# Mutating a nanobody against an LprI family protein

The target is a lysozyme inhibitor LprI family protein from Agrobacterium cavarae.

Target sequence: MQFRKHALALFIVCASYSHGSPVGAASFDCSKADLAADEKTICENRALNDQDVKMATTFDILTQLMAMGSRDALKTEQSEWLKRRQTCEADVACLTKAYDERMVKLGEAFQSINRPL

Starting nanobody, numbered sequentially along the chain: EVQLQASGGGFVQPGGSLRLSCAASGSLSSLPAVGWFRQAPGKEREFVSAIFNDDDGDSYYADSVKGRFTISRDNSKNTVYLQMNSLRAEDTATYYCAPLGAYGSARDPSYWGQGTQVTVSS

Predicted complex (target, then binder):
Amino acid sequence: MQFRKHALALFIVCASYSHGSPVGAASFDCSKADLAADEKTICENRALNDQDVKMATTFDILTQLMAMGSRDALKTEQSEWLKRRQTCEADVACLTKAYDERMVKLGEAFQSINRPL
Amino acid sequence: EVQLQASGGGFVQPGGSLRLSCAASGSLSSLPAVGWFRQAPGKEREFVSAIFNDDDGDSYYADSVKGRFTISRDNSKNTVYLQMNSLRAEDTATYYCAPLGAYGSARDPSYWGQGTQVTVSS
Repeated sequence: MQFRKHALALFIVCASYSHGSPVGAASFDCSKADLAADEKTICENRALNDQDVKMATTFDILTQLMAMGSRDALKTEQSEWLKRRQTCEADVACLTKAYDERMVKLGEAFQSINRPL
Repeated sequence: EVQLQASGGGFVQPGGSLRLSCAASGSLSSLPAVGWFRQAPGKEREFVSAIFNDDDGDSYYADSVKGRFTISRDNSKNTVYLQMNSLRAEDTATYYCAPLGAYGSARDPSYWGQGTQVTVSS
């Protein structure tokens, strides 16, 4: 049994994110070593992390609810949006706007579910 | 694992109101989102409303119920509510609540429980 100074350093890094919960609901894994600039910024900013959790949850729900054709279109739109988000790099304002705009589109998709006969 | 149970259904006349409850067996605050769904006999299950566990309690509604139904969350009572106003005959269905996101599935009946019957007729 041994306790090392490296465990304390890891704890300090985790404490920087201790109230964020990216695991399980985030669109990507914040524990990976090879995060892109946009991903790293999202993991380090609580407000952006919360937006990503909400966006990813909303997208997952919609893919479970939509018919195959609409679901495929939604997945294509998601991939295109992710490429646009990547171009924000570490720009918090750019990232915030990207999530705000995506949430508008996903909200509209909810209204199109279960169209009456 | 948190389980959800819907209750509060009943018989009501067109134009009436009803409030459904979705009680959690564990901590409701651990769920990213909770959804209401309904299924009428001979029809596919359909989305009604969803509420997220965020500070604002952001919510979504199917177009057919928007403006008439209100979803809300009370973490202190471990319960999600669906207030249904201006009820119509087409709202007649069994209503289910389910966890959404990574820990739930809109397609797995085991997450939906027994549901609660709402019948709107004159």

All structures and changes in binding here come from prediction, not measurement.

## 1. S105->D

The binder's S105, in CDR3, only grazes the target's Q64. With S105->D, predicted binding goes down relative to the starting sequence, which remains the working design. The variant settles into no reliable pose. A negative charge may be unwelcome here, but there are no contacts to confirm that.

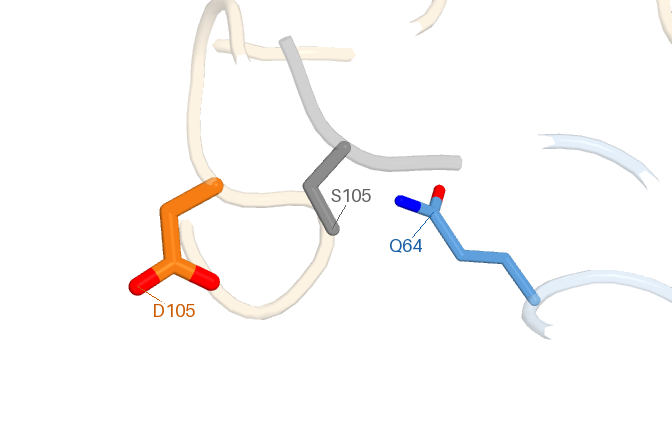
S105->D overlaid on the earlier pose near Q64, with the old side chain in gray, the new one in orange and the target in blue. These views use one predicted model apiece and draw its polar contacts as dashes; a bond that most other predictions lack is treated as absent in the text.

## 2. A106->R

Next door in CDR3, A106 brushes the target's Q64 and L65. The prediction for A106->R is much stronger binding, and this variant becomes the working design.

R106 hydrogen bonds to the backbone of Q64, and the pose shifts. The binder's D56 gains a salt bridge to the target's K54, while its D63 and K66 engage the target's Q111 through a backbone hydrogen bond and packing, respectively. The long arginine probably reaches where alanine cannot, though the benefit may come from the whole nanobody reseating.

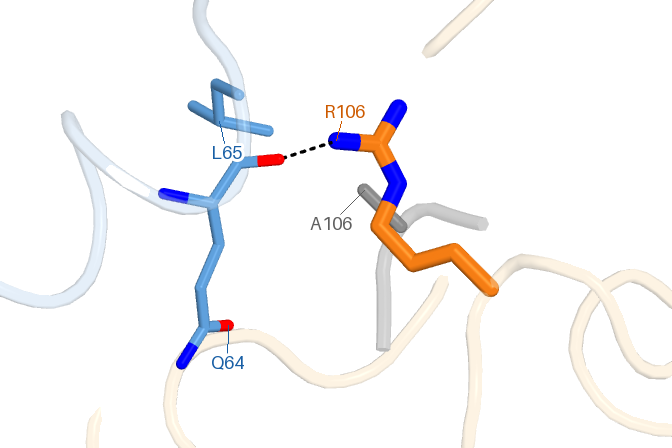
A106->R beside the target's Q64 and L65, with the old binder overlaid on the new pose.

## 3. P32->E

P32, in the binder's CDR1, makes only faint contact with the target's helical T57. The P32->E variant is expected to bind more strongly than the working design, and it takes over.

E32 packs against T57. It forms no salt bridge, so the gain may reflect a better fit of this side chain or a loop freed from proline's constraint.

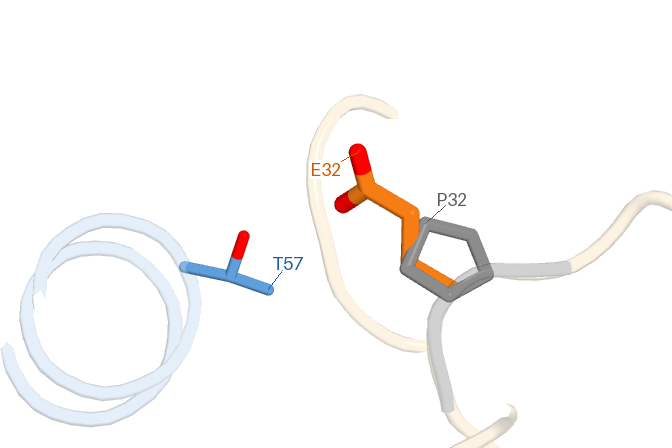
P32->E next to the target's T57.

## 4. L100->W/R106->L

In CDR3, L100 rests on the target's I61, and R106 hydrogen bonds to the Q64 backbone. Predicted binding after L100->W/R106->L is far weaker, so both mutations are dropped.

No dependable pose emerges. Tryptophan may be too bulky beside I61, and leucine cannot make arginine's side-chain hydrogen bond, but the pair does not reveal which matters more.

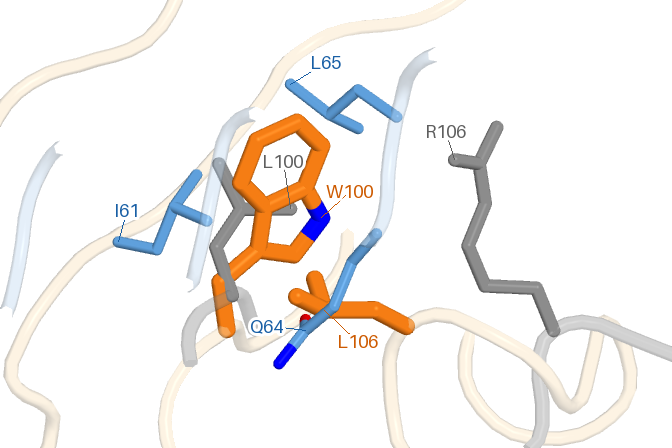
L100->W/R106->L overlaid on the earlier pose, with the target's I61, Q64 and L65.

## 5. F52->I/D58->W

The binder's F52, in CDR2, lies against the target's T57, T58, I61 and F110. Its loop neighbor D58 packs on the target's K54 and forms a salt bridge with it. F52->I/D58->W sends computed binding sharply down, and the working design stays.

The placement of this variant is also uncertain. It gives up a well-surrounded aromatic ring and trades a charge pair for bulk, and either could be responsible.

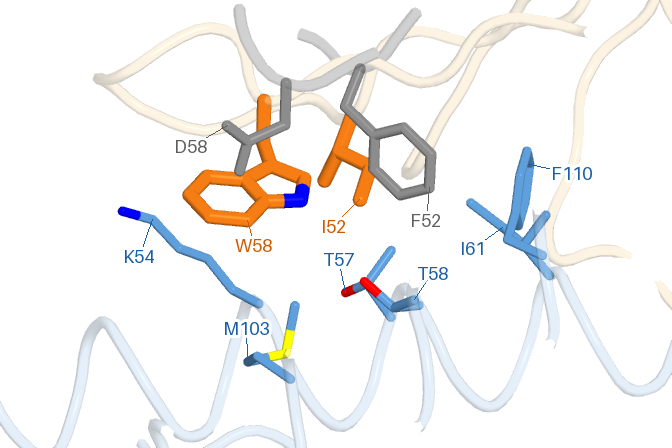
F52->I/D58->W among the target's K54, T57, T58, I61, M103 and F110.

## 6. D54->W/S105->H

The binder's D54, in CDR2, forms a salt bridge with the target's K54, while S105 now has no lasting contact. D54->W/S105->H comes out ahead in predicted affinity, and both mutations join the working design.

W54 packs on K54 and T57, and H105 stays out of steady contact. The salt bridge from the binder's D58 disappears along with that of D54. A broad ring lying on lysine's hydrocarbon stem could repay those losses, although the two mutations arrive together and neither can take sole credit.

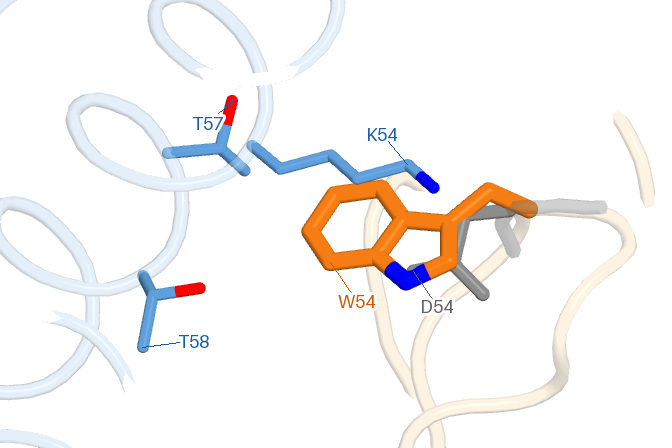
D54->W with the target's K54, T57 and T58, the old binder overlaid on the new pose.

## 7. D56->G

D56, in CDR2, supplies the binder's remaining salt bridge to the target's K54. The D56->G variant is predicted to bind about as strongly as the working design, which keeps D56.

G56 has no stable contact with the target. The salt bridge therefore seems to add little, as is common for charge pairs exposed to water.

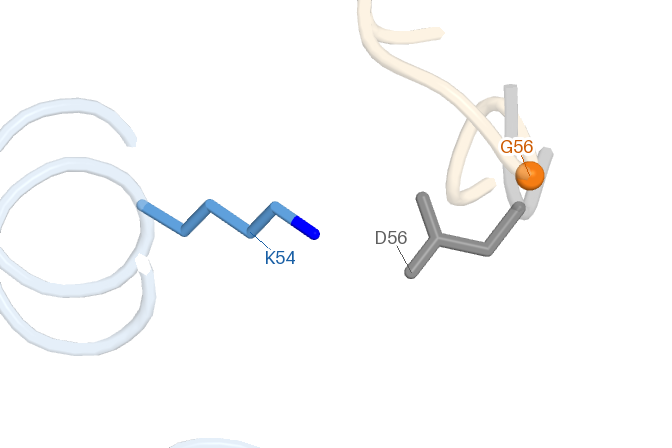
D56->G near the target's K54.

## 8. L100->P

The binder's L100 packs against I61 on a target helix. Modelled binding after L100->P is weaker, and leucine stays.

P100 still touches I61, and the binder's Y103 even gains packing on the target's L65. The contacts alone do not explain the decline. Proline may cover I61 less well or bend CDR3 unfavorably.

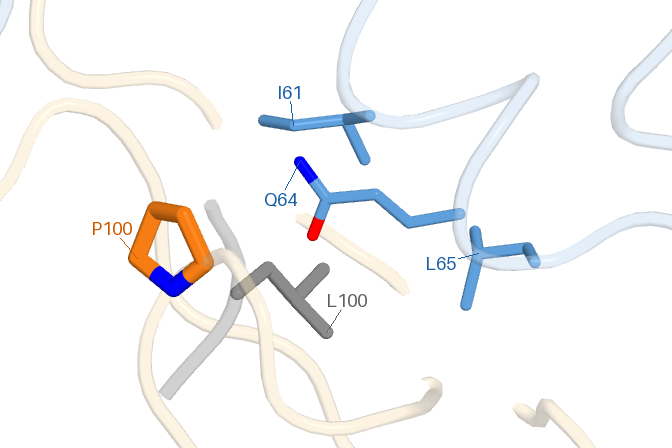
L100->P with the target's I61, Q64 and L65.

## 9. E32->M/A33->Y

In CDR1, E32 sits on the target's T57, and A33 just reaches I61. With E32->M/A33->Y, predicted binding falls, so neither mutation is kept.

M32 holds on to T57, while Y33 packs on T57, T58 and I61 and hydrogen bonds to T58. The pose shifts, however. The binder's F52 leaves T58, I61 and F110 and picks up the target's K54, with which D58 regains its salt bridge. Tyrosine may be crowding F52 out of a better position, though methionine could share the blame.

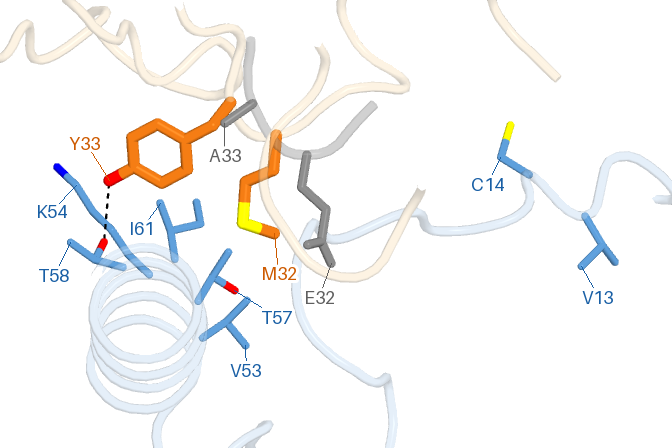
E32->M/A33->Y with target residues including K54, T57, T58 and I61.

## 10. W54->F

The binder's W54 lies across the target's K54 and T57. W54->F registers a drop in predicted affinity and is set aside.

F54 touches the same residues, and the salt bridge from the binder's D58 to K54 returns. Since that is not enough, tryptophan's larger ring probably covers this patch better.

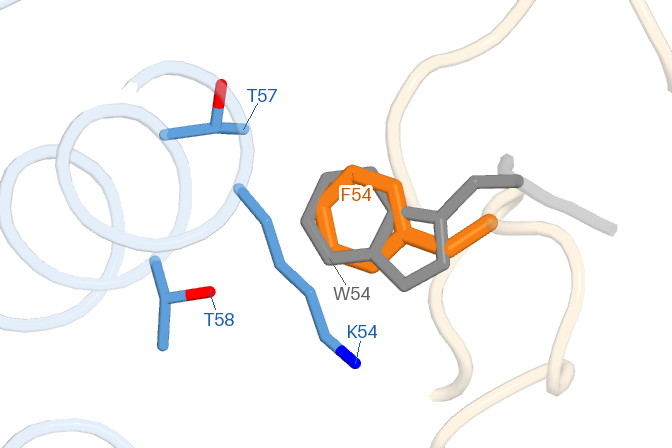
W54->F beside the target's K54, T57 and T58.

## 11. E32->Y

This variant changes only E32, the binder's CDR1 contact with the target's T57. With E32->Y, the nanobody is expected to bind more weakly than the working design, so glutamate remains.

Y32 also packs on T57, leaving no obvious explanation in the contacts. Merely touching T57 seems insufficient, and glutamate's charge or flexibility may count.

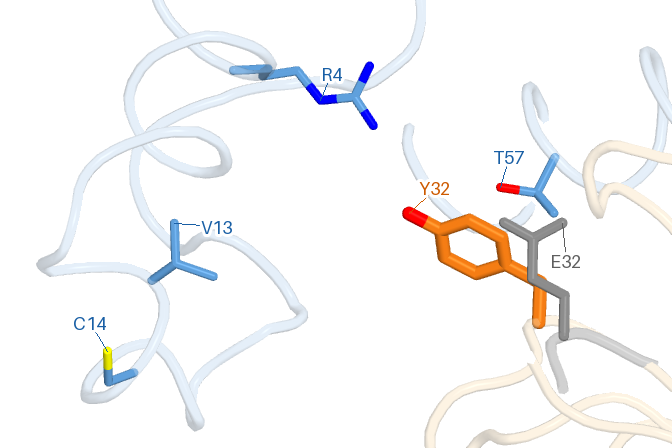
E32->Y with the target's T57, R4, V13 and C14.

## 12. L100->M

L100 is the binder's branched, hydrophobic partner for the target's I61. Computed binding after L100->M is much weaker, and the mutation is discarded.

M100 packs on the target's D60 as well as I61, but the nanobody adopts a different pose. Together with the proline result, this suggests that leucine's particular shape helps seat CDR3, and that hydrophobicity alone will not do.

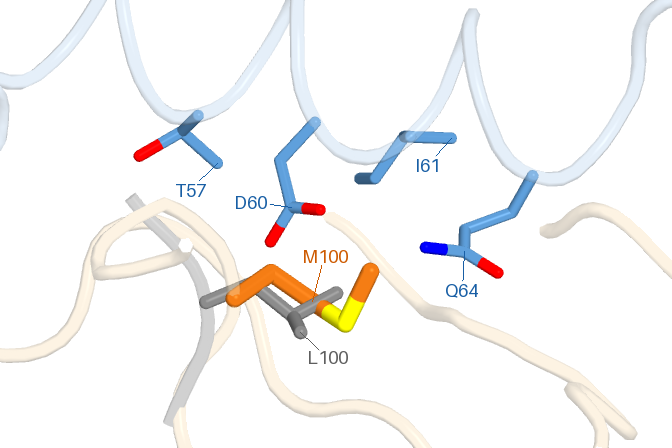
L100->M with the target's T57, D60, I61 and Q64, the old binder overlaid on the new pose.

## 13. F52->L

The ring of the binder's F52 contacts the target's T57, T58, I61 and F110. F52->L takes predicted binding far below that of the working design, which is unchanged.

L52 barely reaches I61, and the pose shifts. The binder's E32 loses T57, and its framework residues E46 and F47 lose their packing and backbone hydrogen bond, respectively, with the target's N114. Such widespread losses suggest that F52 anchors the whole interface.

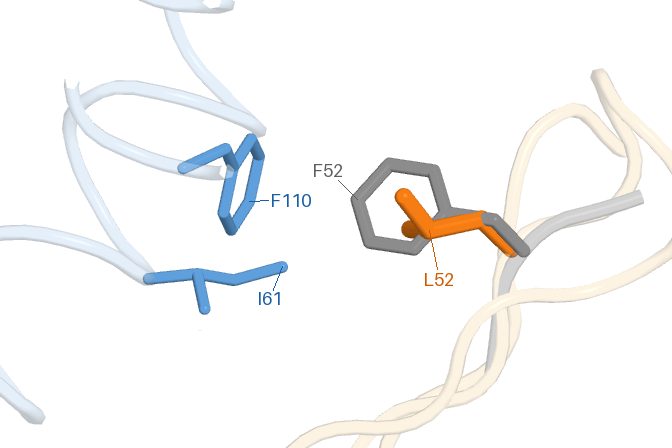
F52->L near the target's I61 and F110, with the old binder overlaid on the new pose.

## 14. F52->W

The same phenylalanine, set among the target's T57, T58, I61 and F110, now becomes tryptophan. The prediction for F52->W is a large loss of affinity, and F52 is retained.

W52 keeps T58, I61 and F110, but both it and the binder's E32 lose contact with T57. With smaller and larger replacements both faring badly, this site appears closely matched to phenylalanine.

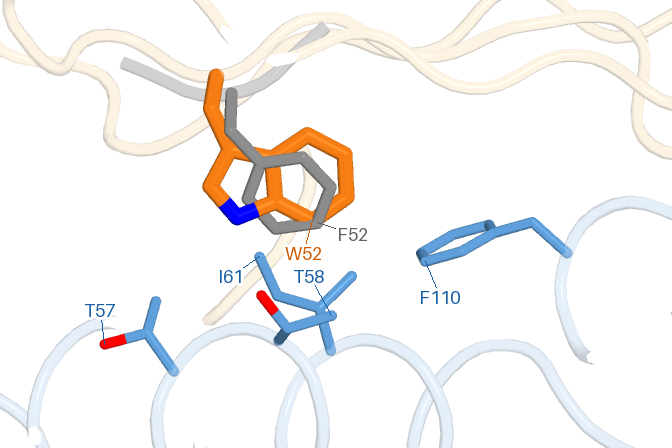
F52->W among the target's T57, T58, I61 and F110.

## 15. R106->K

In the current working design, the binder's R106 packs on the target's L65. The R106->K variant is modelled to bind about equally well, and arginine stays.

K106 hydrogen bonds to the Q64 backbone, as arginine did when first introduced. Either long, positively charged side chain seems able to serve here.

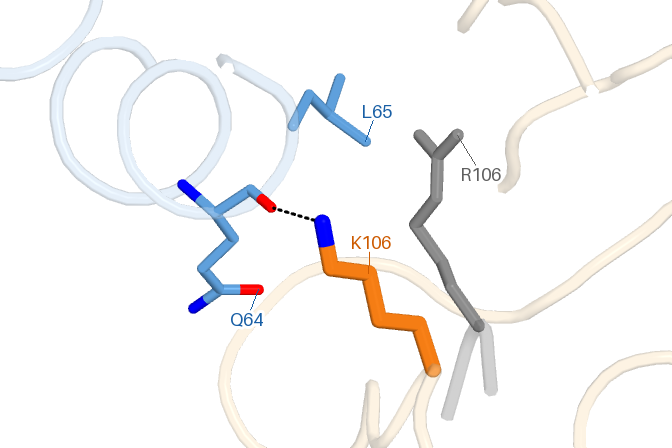
R106->K beside the target's Q64 and L65.

## 16. A50->Y/D58->I

In CDR2, A50 lightly touches the target's F110, and D58 now only skims its M103. Predicted binding after A50->Y/D58->I is far weaker, and neither mutation is carried forward.

The variant has no trustworthy pose. Tyrosine may overfill the space near F110, or isoleucine may disturb the loop, but the effects cannot be separated.

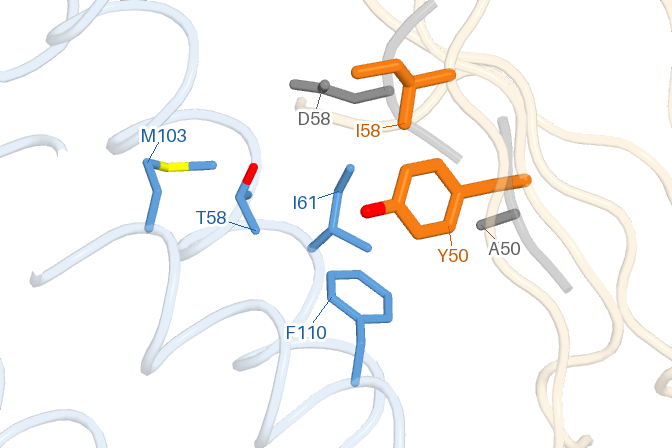
A50->Y/D58->I with the target's T58, I61, M103 and F110.

## What this target wants

The best design carries P32->E/D54->W/S105->H/A106->R. It is predicted to bind far more strongly than the start, with a confidently modelled interface.

Final sequence: EVQLQASGGGFVQPGGSLRLSCAASGSLSSLEAVGWFRQAPGKEREFVSAIFNWDDGDSYYADSVKGRFTISRDNSKNTVYLQMNSLRAEDTATYYCAPLGAYGHRRDPSYWGQGTQVTVSS

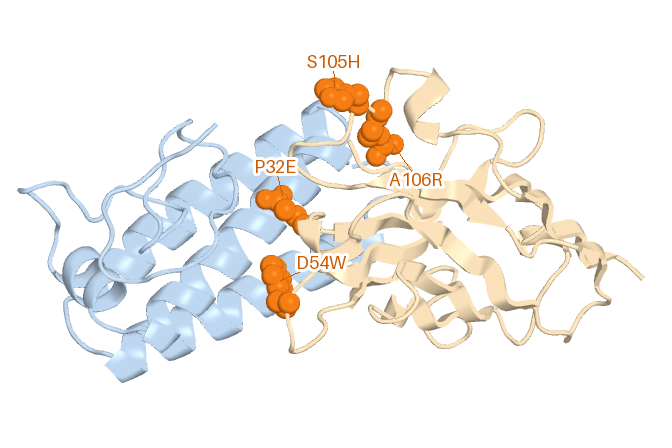
The final complex, with the target in pale blue, the binder in pale orange and the mutated side chains as orange spheres.

The predictions favor a close fit on the target's helical surface. At its center, they call for phenylalanine at binder position 52, against T57, T58, I61 and F110, and leucine at 100, against I61. Around that core, they favor tryptophan at 54 over the target's K54 and T57, glutamate at 32 beside T57, and arginine or lysine at 106 near Q64 and L65. The value of H105 alone is unknown.

The binder's framework carries much of the remaining interface, although it was never mutated. F37 and F47 cover the target's L65, F47 and Y60 meet F110, and E46 and F47 hold N114. D63 and K66 engage Q111, and D63 also pairs with R115.

The predictions argue against resizing F52, replacing L100 or putting aspartate at 105 and, less certainly, against adding bulk at 33, 50 or 58. Salt bridges to the target's K54 appear dispensable, and extra contacts seem to help little when they come with a displaced F52 or a changed side chain at 100.